Interviewer: The target is a gamma carbonic anhydrase family protein, with this sequence: MRPTDTSVYLRELALRTLEGDLASLIPAGEMRGGILCGPDAAVEAGVRVVGNVAIGARSRTSTGCVLGPGAVIGEDCVLEANSHVIHSIVLDGCTVAEGERLLGVIRLPSGETI

The starting minibinder is: SRRTLKEVKELKEKAEKKSKPSIFKSLFLKFMDEPIEEAEEQGTEEVSEVQDEAIEILANAVLKQ

Structure prediction before any mutation:
Amino acid sequence: MRPTDTSVYLRELALRTLEGDLASLIPAGEMRGGILCGPDAAVEAGVRVVGNVAIGARSRTSTGCVLGPGAVIGEDCVLEANSHVIHSIVLDGCTVAEGERLLGVIRLPSGETI
Amino acid sequence: SRRTLKEVKELKEKAEKKSKPSIFKSLFLKFMDEPIEEAEEQGTEEVSEVQDEAIEILANAVLKQ
């Protein structure tokens, strides 16, 4: 199998949607400093955002995080301090560890990246 | 064995019936239109292997909650 091809395909779809139809990802979402946020999402001060980013309901991002371009973060996620999510999809219920860098991947609920 | 067009349409219908809004429901529904339209225009019965894997990932995110 070719997981890299599938990851590229999904990330490009997400990027197209972020650039062309951002509001459709979270219709009841609220824009906060370049991030389309779902209900009860928490974004701490000191989070850096590049381009359009979406964060699902109840997800939390901690100080020092770098998000985007092309970052789509699901519901109930925890992005710990100084983590990076760049051109990546984080599925629902994931944790991105302190200082962890997700660069061009899909983070699965199992903790695996592809 | 890749999903057939019929199976893909059935998954799309199941996802449409989920009332809970979510990022991946939105993304899944947008994604599904492309394979269906391409297959119908080209007369093919199955989605590509990459599309099939992508469908599996998104469907699990949407339907297994």
């Amino acid at each position: 199998m070719r997981p890299t091809d599938t990851s590229v395909y999904l990330r490009e779809l997400a990027l197209r949607t972020l650039e062309g139809d951002l509001a459709s990802l979270i219709p009841a979402g609220e824009m906060r400093g370049g991030i389309l946020c779902g209900p009860d999402a928490a974004v701490e001060a000191g989070v850096r955002v590049v381009g359009n980013v979406a964060i699902g309901a109840r997800s939390r991002t901690s100080t020092g995080c770098v998000l985007g371009p092309g970052a789509v973060i699901g519901e109930d996620c925890v992005l710990e301090a100084n983590s990076h999510v760049i051109h990546s999809i984080v599925l629902d219920g994931c944790t991105v560890a302190e200082g962890e860098r997700l660069l061009g991947v899909i983070r699965l609920p199992s903790g695996e990246t592809i | 064995s890749r999903r057939t067009l019929k199976e893909v349409k059935e998954l799309k219908e199941k996802a449409e019936k989920k009332s809970k809004p979510s990022i991946f429901k939105s993304l899944f529904l947008k994604f599904m239109d492309e394979p269906i339209e391409e297959a119908e225009e080209q007369g093919t019965e199955e989605v590509s292997e990459v599309q099939d894997e992508a469908i599996e990932i998104l469907a699990n995110a949407v339907l297994k909650q």

Designer: The structures and effects on binding discussed here may be plausible, but all are computed, not measured.

Interviewer: What does S22K/L27V do to the binder?

Designer: It is predicted to destabilize the complex strongly. Binder loop residue S22 only grazes target L25 and E75, while L27, in helix 2, rests against target L25. The mutant has no reliable placement on the target. Valine's shorter reach may weaken that hydrophobic contact, but the lysine could also be responsible.

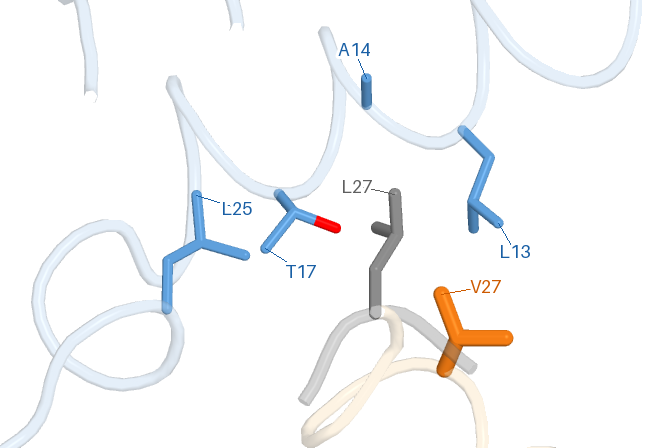
L27V laid onto the earlier design's pose near target L13, A14, T17 and L25, with the old side chain gray, the new one orange and target residues blue. Dashes in these pictures mark polar contacts in a single prediction; only those that persist from model to model count as bonds in the text.

Interviewer: And S22M/E53K?

Designer: This pair is also predicted to destabilize the complex greatly. Binder E53, in helix 3, hydrogen-bonds to target T6, and the mutant's position becomes uncertain. Lysine cannot accept a hydrogen bond as glutamate does, though a larger residue at 22 is an equally open explanation.

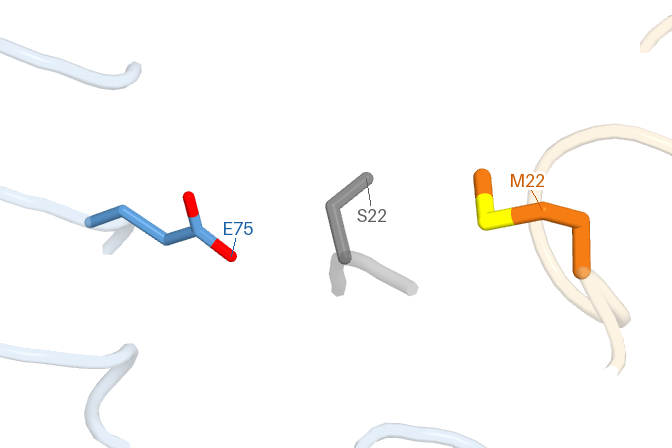
S22M overlaid on the earlier pose, beside target E75.

Interviewer: What about A61P?

Designer: The prediction is a severe destabilization. Binder A61 just brushes target L91 and D92, and with proline no dependable binding arrangement emerges. Proline lacks the backbone hydrogen that a helix needs, so it probably distorts helix 3.

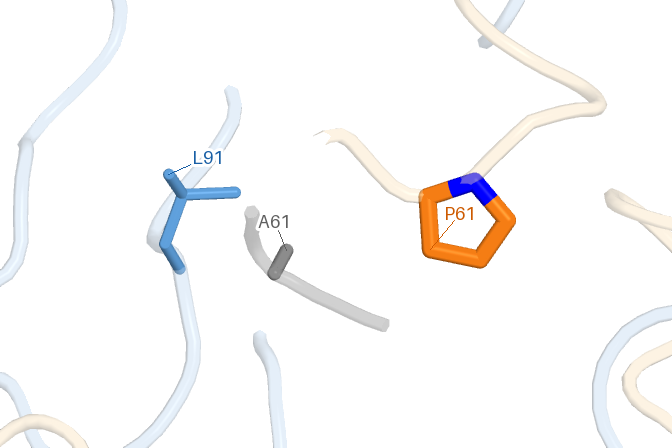
A61P superimposed on the earlier pose, near target L91.

Interviewer: How does S26R/F28L fare?

Designer: It is predicted to destabilize the complex. Binder S26, in helix 2, hydrogen-bonds to the backbone of target S24 and L25, whereas F28 makes no lasting contact. The mutant's docking is uncertain. Arginine may be too long to sit so near the target backbone, but F28L could instead disturb the binder's own fold.

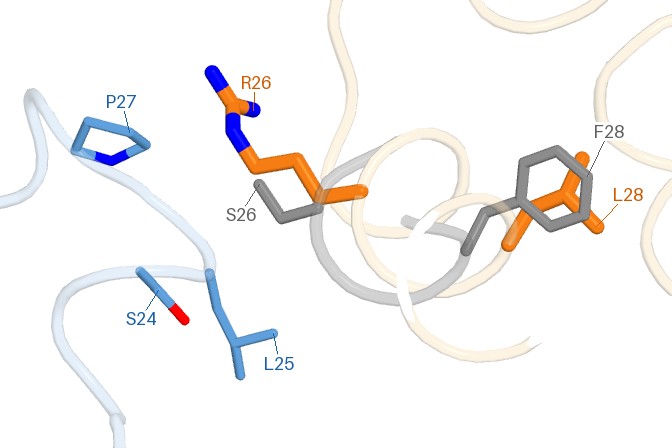
S26R/F28L with target S24, L25 and P27.

Interviewer: Suppose helix 3 takes E53M/L58Y.

Designer: That is predicted to destabilize the complex too. Methionine gives up the polar group that bonds to target T6, and tyrosine puts a broad ring where binder L58 meets target L10. Either could matter, and the mutant has no trustworthy pose to tell them apart.

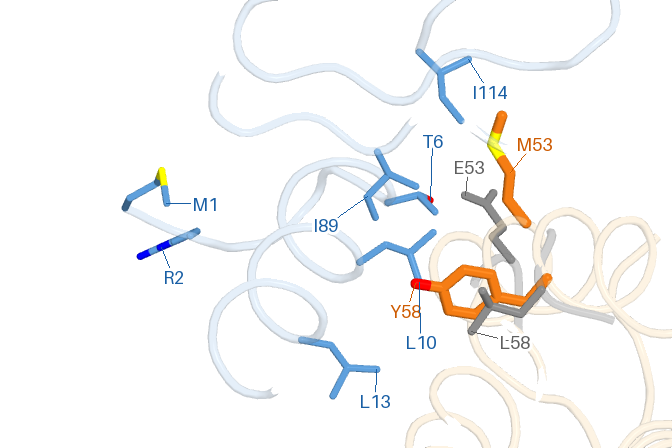
E53M/L58Y with nearby target residues, including T6, L10 and L13.

Interviewer: What happens with S48T?

Designer: It is predicted to stabilize the complex, and it becomes the running best. Neither serine nor threonine at this binder loop position touches the target consistently, so contacts do not explain the gain. The extra methyl group might steady the approach to helix 3.

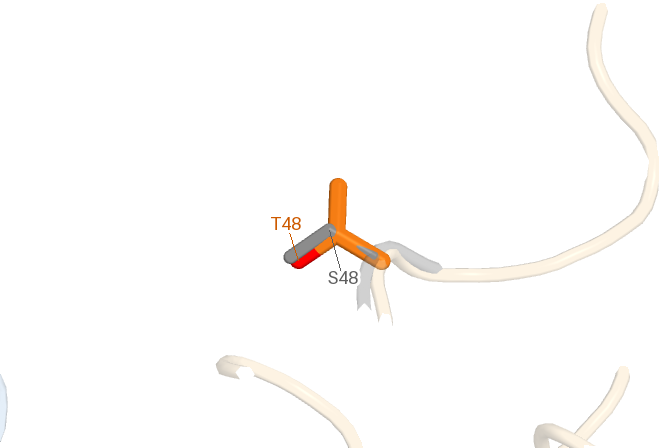
S48T, with no target residue close enough to draw.

Interviewer: And E13R/F31L on top of that?

Designer: The pair is predicted to stabilize the complex further, so both edits join S48T in the running best. Binder position 13, in helix 1, stays out of steady contact. In helix 2, L31 lies against target Y9 and L13, just as F31 does. Leucine may fit that hydrophobic patch more comfortably, or the charge reversal may help indirectly; neither can take the credit alone.

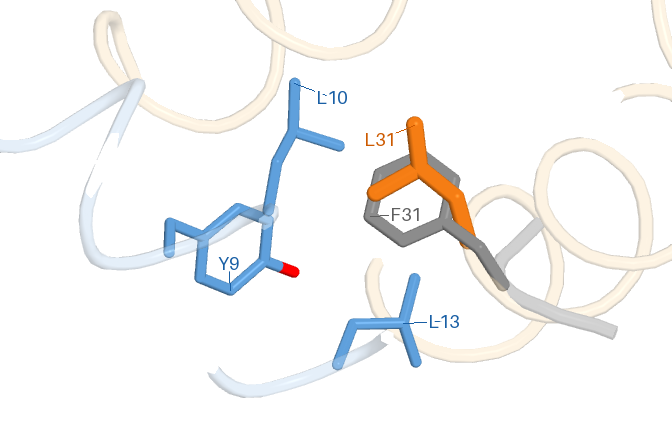
F31L with target Y9, L10 and L13.

Interviewer: What does K30N do?

Designer: It is predicted to destabilize the complex sharply. Binder K30 lays its chain along target T17 and forms a salt bridge with target D21. Asparagine loses the bridge and hardly reaches T17. This single edit suggests that the site needs length and a positive charge.

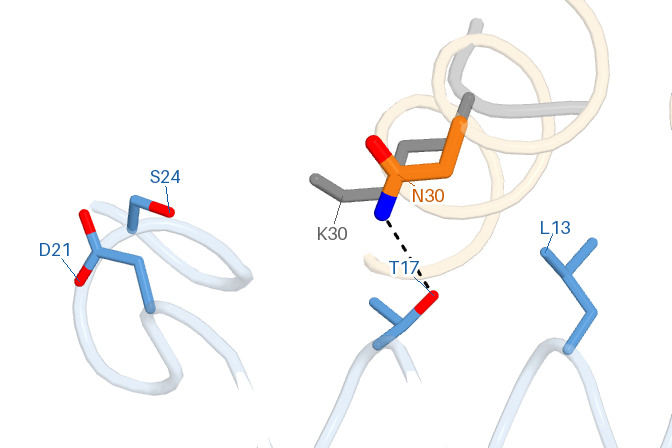
K30N with target L13, T17, D21 and S24.

Interviewer: How about L27I/I57S?

Designer: A large destabilization is predicted. In the running best, binder L27 contacts target L13, A14 and L25, and binder I57 contacts target L10. No convincing pose survives the edits. Serine removes hydrophobic surface, while isoleucine, like the earlier valine, branches close to the backbone and may fit poorly at 27.

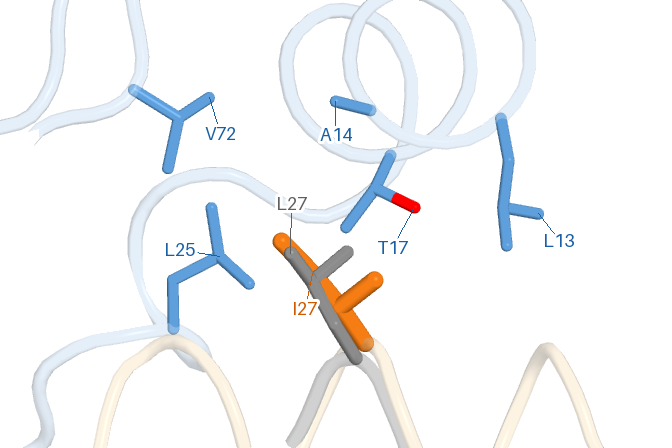
L27I with target L13, A14, T17, L25 and V72.

Interviewer: And S26V/V50T?

Designer: The complex is predicted to be about as stable as before, and the running best stands. Binder V26 trades the hydrogen bond to target S24 for packing against S24 and L25. Binder T50, in helix 3, keeps target Y9 but loses D5. Meanwhile binder I23 slips off target A54 and I55, and binder L27 shifts from target L13 to T17. The serine's hydrogen bond appears replaceable, at least in this pairing.

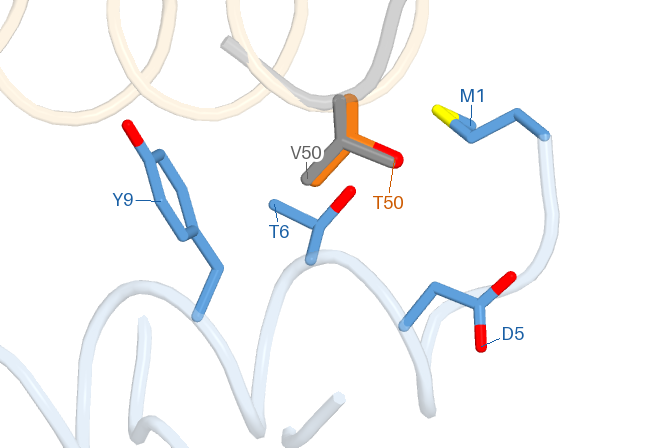
V50T with target M1, D5, T6 and Y9.

Interviewer: What comes of F24L/S26D?

Designer: It is predicted to destabilize the complex heavily. Binder F24, in helix 2, covers target V72, G74, I89, V90, L91 and D92; leucine keeps only G74, L91 and D92. Aspartate at 26 stays against target L25 but loses the bond to S24. Binder A61 gains target L91, yet binder I23 loses target V72, binder L27 loses target L25, and the K30 salt bridge breaks. A smaller anchor and a negative charge near backbone oxygens could both loosen this helix.

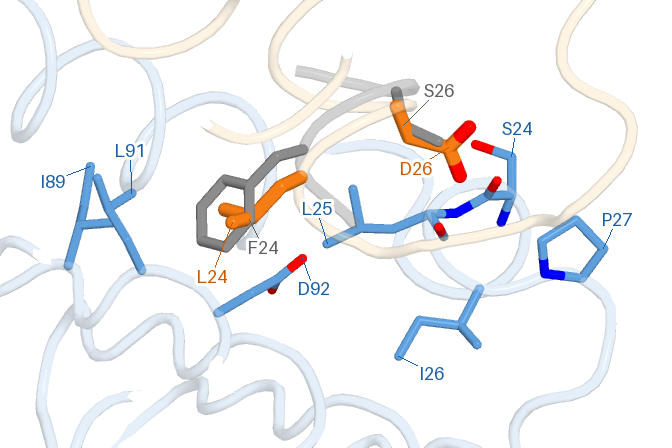
F24L/S26D with target residues including S24, L25, I89, L91 and D92.

Interviewer: What about I23Y/L31F?

Designer: This mutant is predicted to destabilize the complex greatly, and it has no settled placement. Binder I23, in helix 2, nestles among target L25, I26, A54, I55, G56 and V72. L31F restores a residue that earlier designs accommodate against target Y9 and L13, so I suspect the tyrosine of overfilling its pocket, though it is not tested alone.

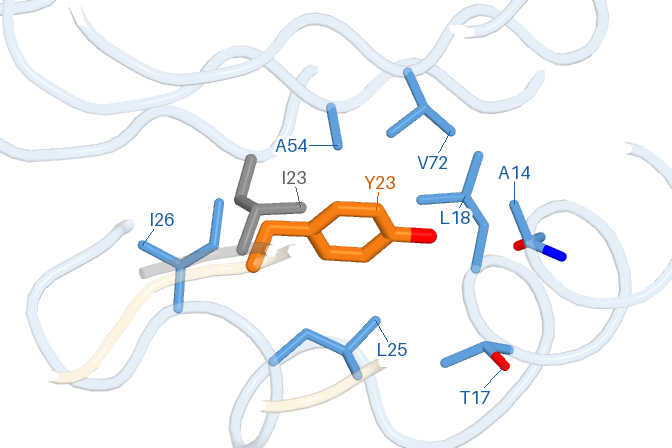
I23Y with target residues including L25, I26, A54 and V72.

Interviewer: And P21V?

Designer: It is predicted to destabilize the complex severely. Binder P21, in the loop before helix 2, only skims target E75, yet with valine the docking becomes unreliable. So faint a contact hardly explains the loss; proline's rigidity may help position the helix in this design.

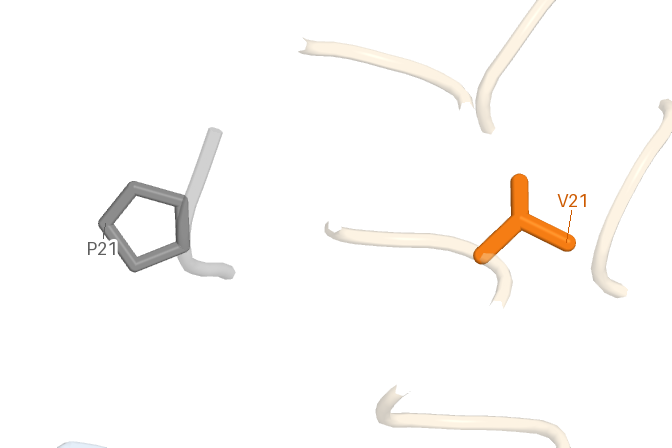
P21V laid onto the earlier pose, with no target residue near enough to draw.

Interviewer: How does K30F/L31T turn out?

Designer: The prediction is a strong destabilization, with no credible pose. Phenylalanine cannot form the salt bridge to target D21, and threonine offers target Y9 and L13 less hydrophobic surface than leucine. The result fits K30N, although both edits may contribute.

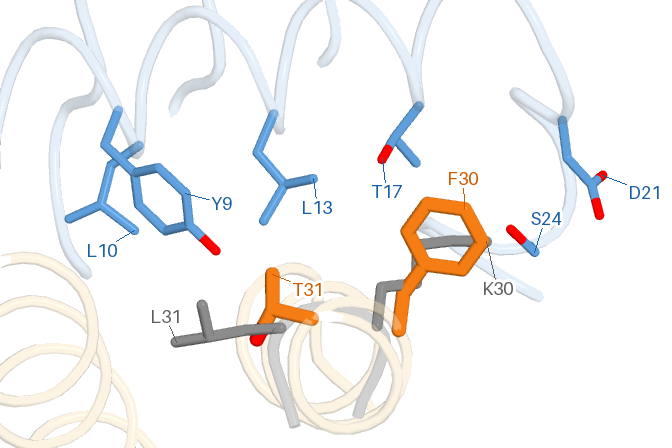
K30F/L31T with target Y9, L10, L13, T17, D21 and S24.

Interviewer: What does I23V/F24H do?

Designer: It is predicted to destabilize the complex markedly, leaving its arrangement unresolved. These two binder residues make the broadest contacts with the target's strands. Valine probably underfills the pocket by target I26 and A54, and histidine brings a smaller, polar ring to target V72, I89 and L91.

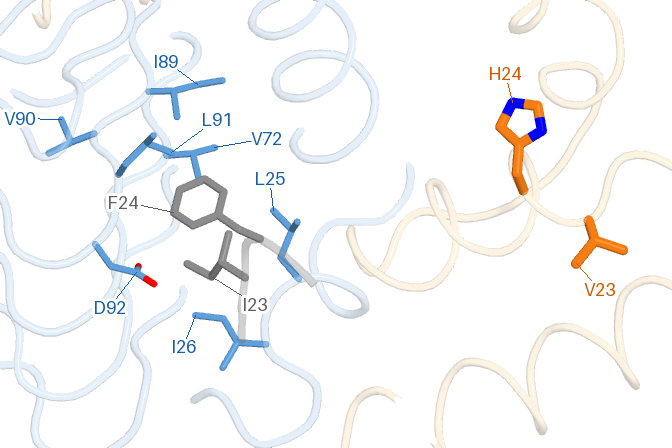
I23V/F24H overlaid on the earlier pose, with target residues including I26, V72, I89 and L91.

Interviewer: And P21Q/Q51K?

Designer: Again a large destabilization is predicted, without a dependable pose. The binder loses its loop proline near target E75, and Q51, which lies against target Y9 from helix 3, becomes charged. Losing proline may be enough, given P21V, but the lysine cannot be excluded.

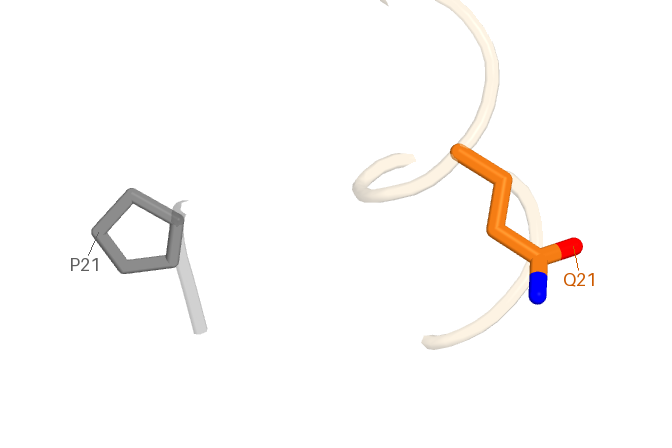
P21Q superimposed on the earlier pose, with no target residue within drawing range.

Interviewer: What about A54V in the binder?

Designer: It is predicted to destabilize the complex. Alanine sits against target Y9 and L10 from helix 3, and valine keeps both while adding T6. Binder L27 also gains target T17, but binder I57 loses target L10. The extra bulk seems to wedge the helices apart, so added contacts need not mean a better fit.

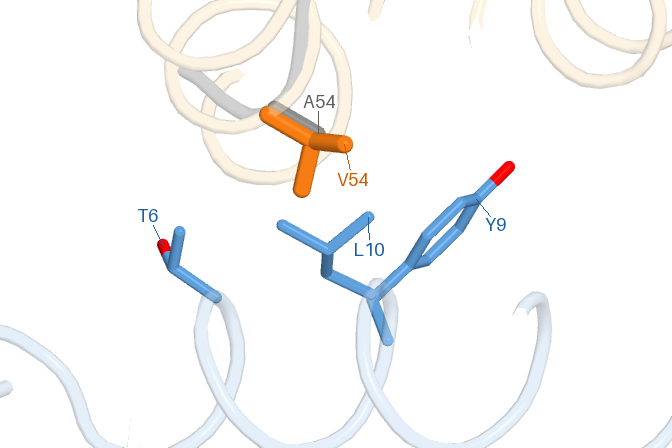
A54V with target T6, Y9 and L10.

Interviewer: How does F24P/S26A compare?

Designer: It is predicted to destabilize the complex as well. Proline at binder position 24 retains only target L91 and D92, and alanine at 26 keeps target L25 without bonding to S24. Since S26V gives up that bond in a neutral mutant, the missing phenylalanine ring is the likelier cause.

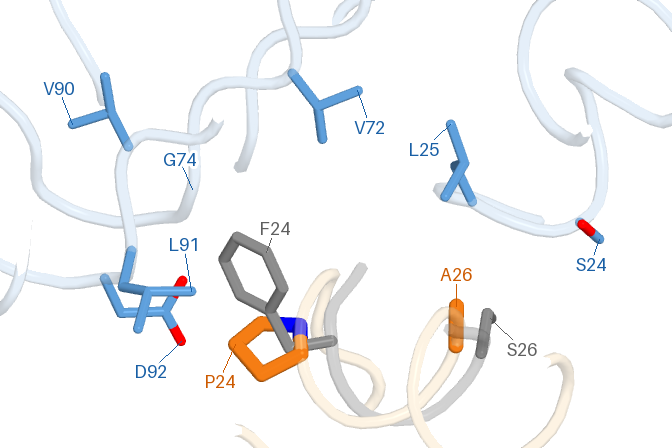
F24P/S26A with target residues including S24, L25, V72, L91 and D92.

Interviewer: And P21V/M32L?

Designer: Together they are predicted to stabilize the complex, making this the running best. Binder V21 now leans on target P27, replacing proline's faint contact with E75. Position 32, in helix 2, has no steady target contact with either side chain. Because P21V alone is strongly destabilizing in the same background, M32L makes the difference here, perhaps by adjusting the binder's internal packing. Whether it would help without valine is unknown.

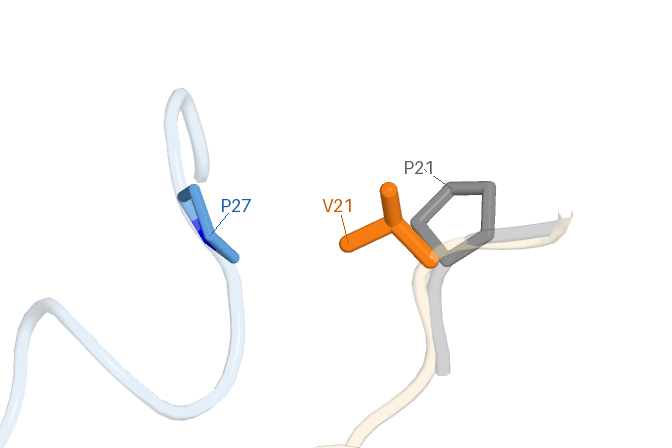
P21V with target P27.

Interviewer: Which design comes out best overall?

Designer: That one, carrying E13R/P21V/F31L/M32L/S48T. It is predicted to form a much more stable complex than the starting design, with a confidently modelled interface.

Its sequence is: SRRTLKEVKELKRKAEKKSKVSIFKSLFLKLLDEPIEEAEEQGTEEVTEVQDEAIEILANAVLKQ

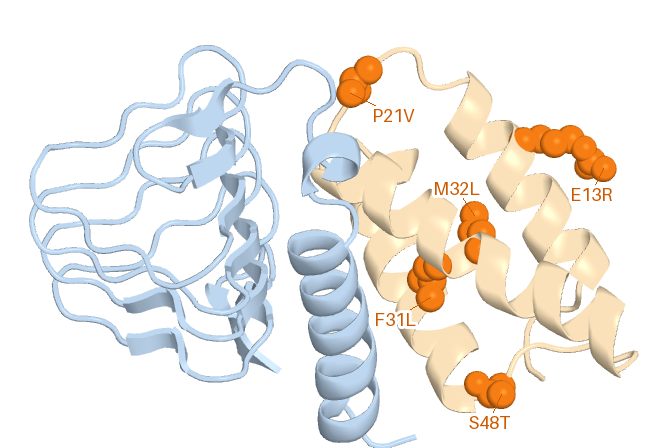
The whole final complex, with the target pale blue, the binder pale orange and side chains that differ from the start as orange spheres.

Interviewer: What does this target want from a binder?

Designer: The predictions favor a hydrophobic face on helix 2: isoleucine at 23 in the pocket by target I26 and A54, phenylalanine at 24 across target V72, I89 and L91, and leucines at 27 and 31 against target L25, L13 and Y9. Around it, they favor a long, positive residue at 30 for target D21 and a compact, uncharged one at 26. Binder K20 and E34 form modelled salt bridges to target E75 and R16, though neither is varied.

On helix 3, the favored design keeps glutamate at 53 for target T6, a small alanine at 54, and aliphatic residues at 57 and 58 against target L10. Many of these preferences rest on paired edits and remain tentative. The predictions argue against resizing the anchors at 23 and 24, removing the charge at 30, crowding 54 or putting proline at 61, and they favor valine at 21 only alongside leucine at 32.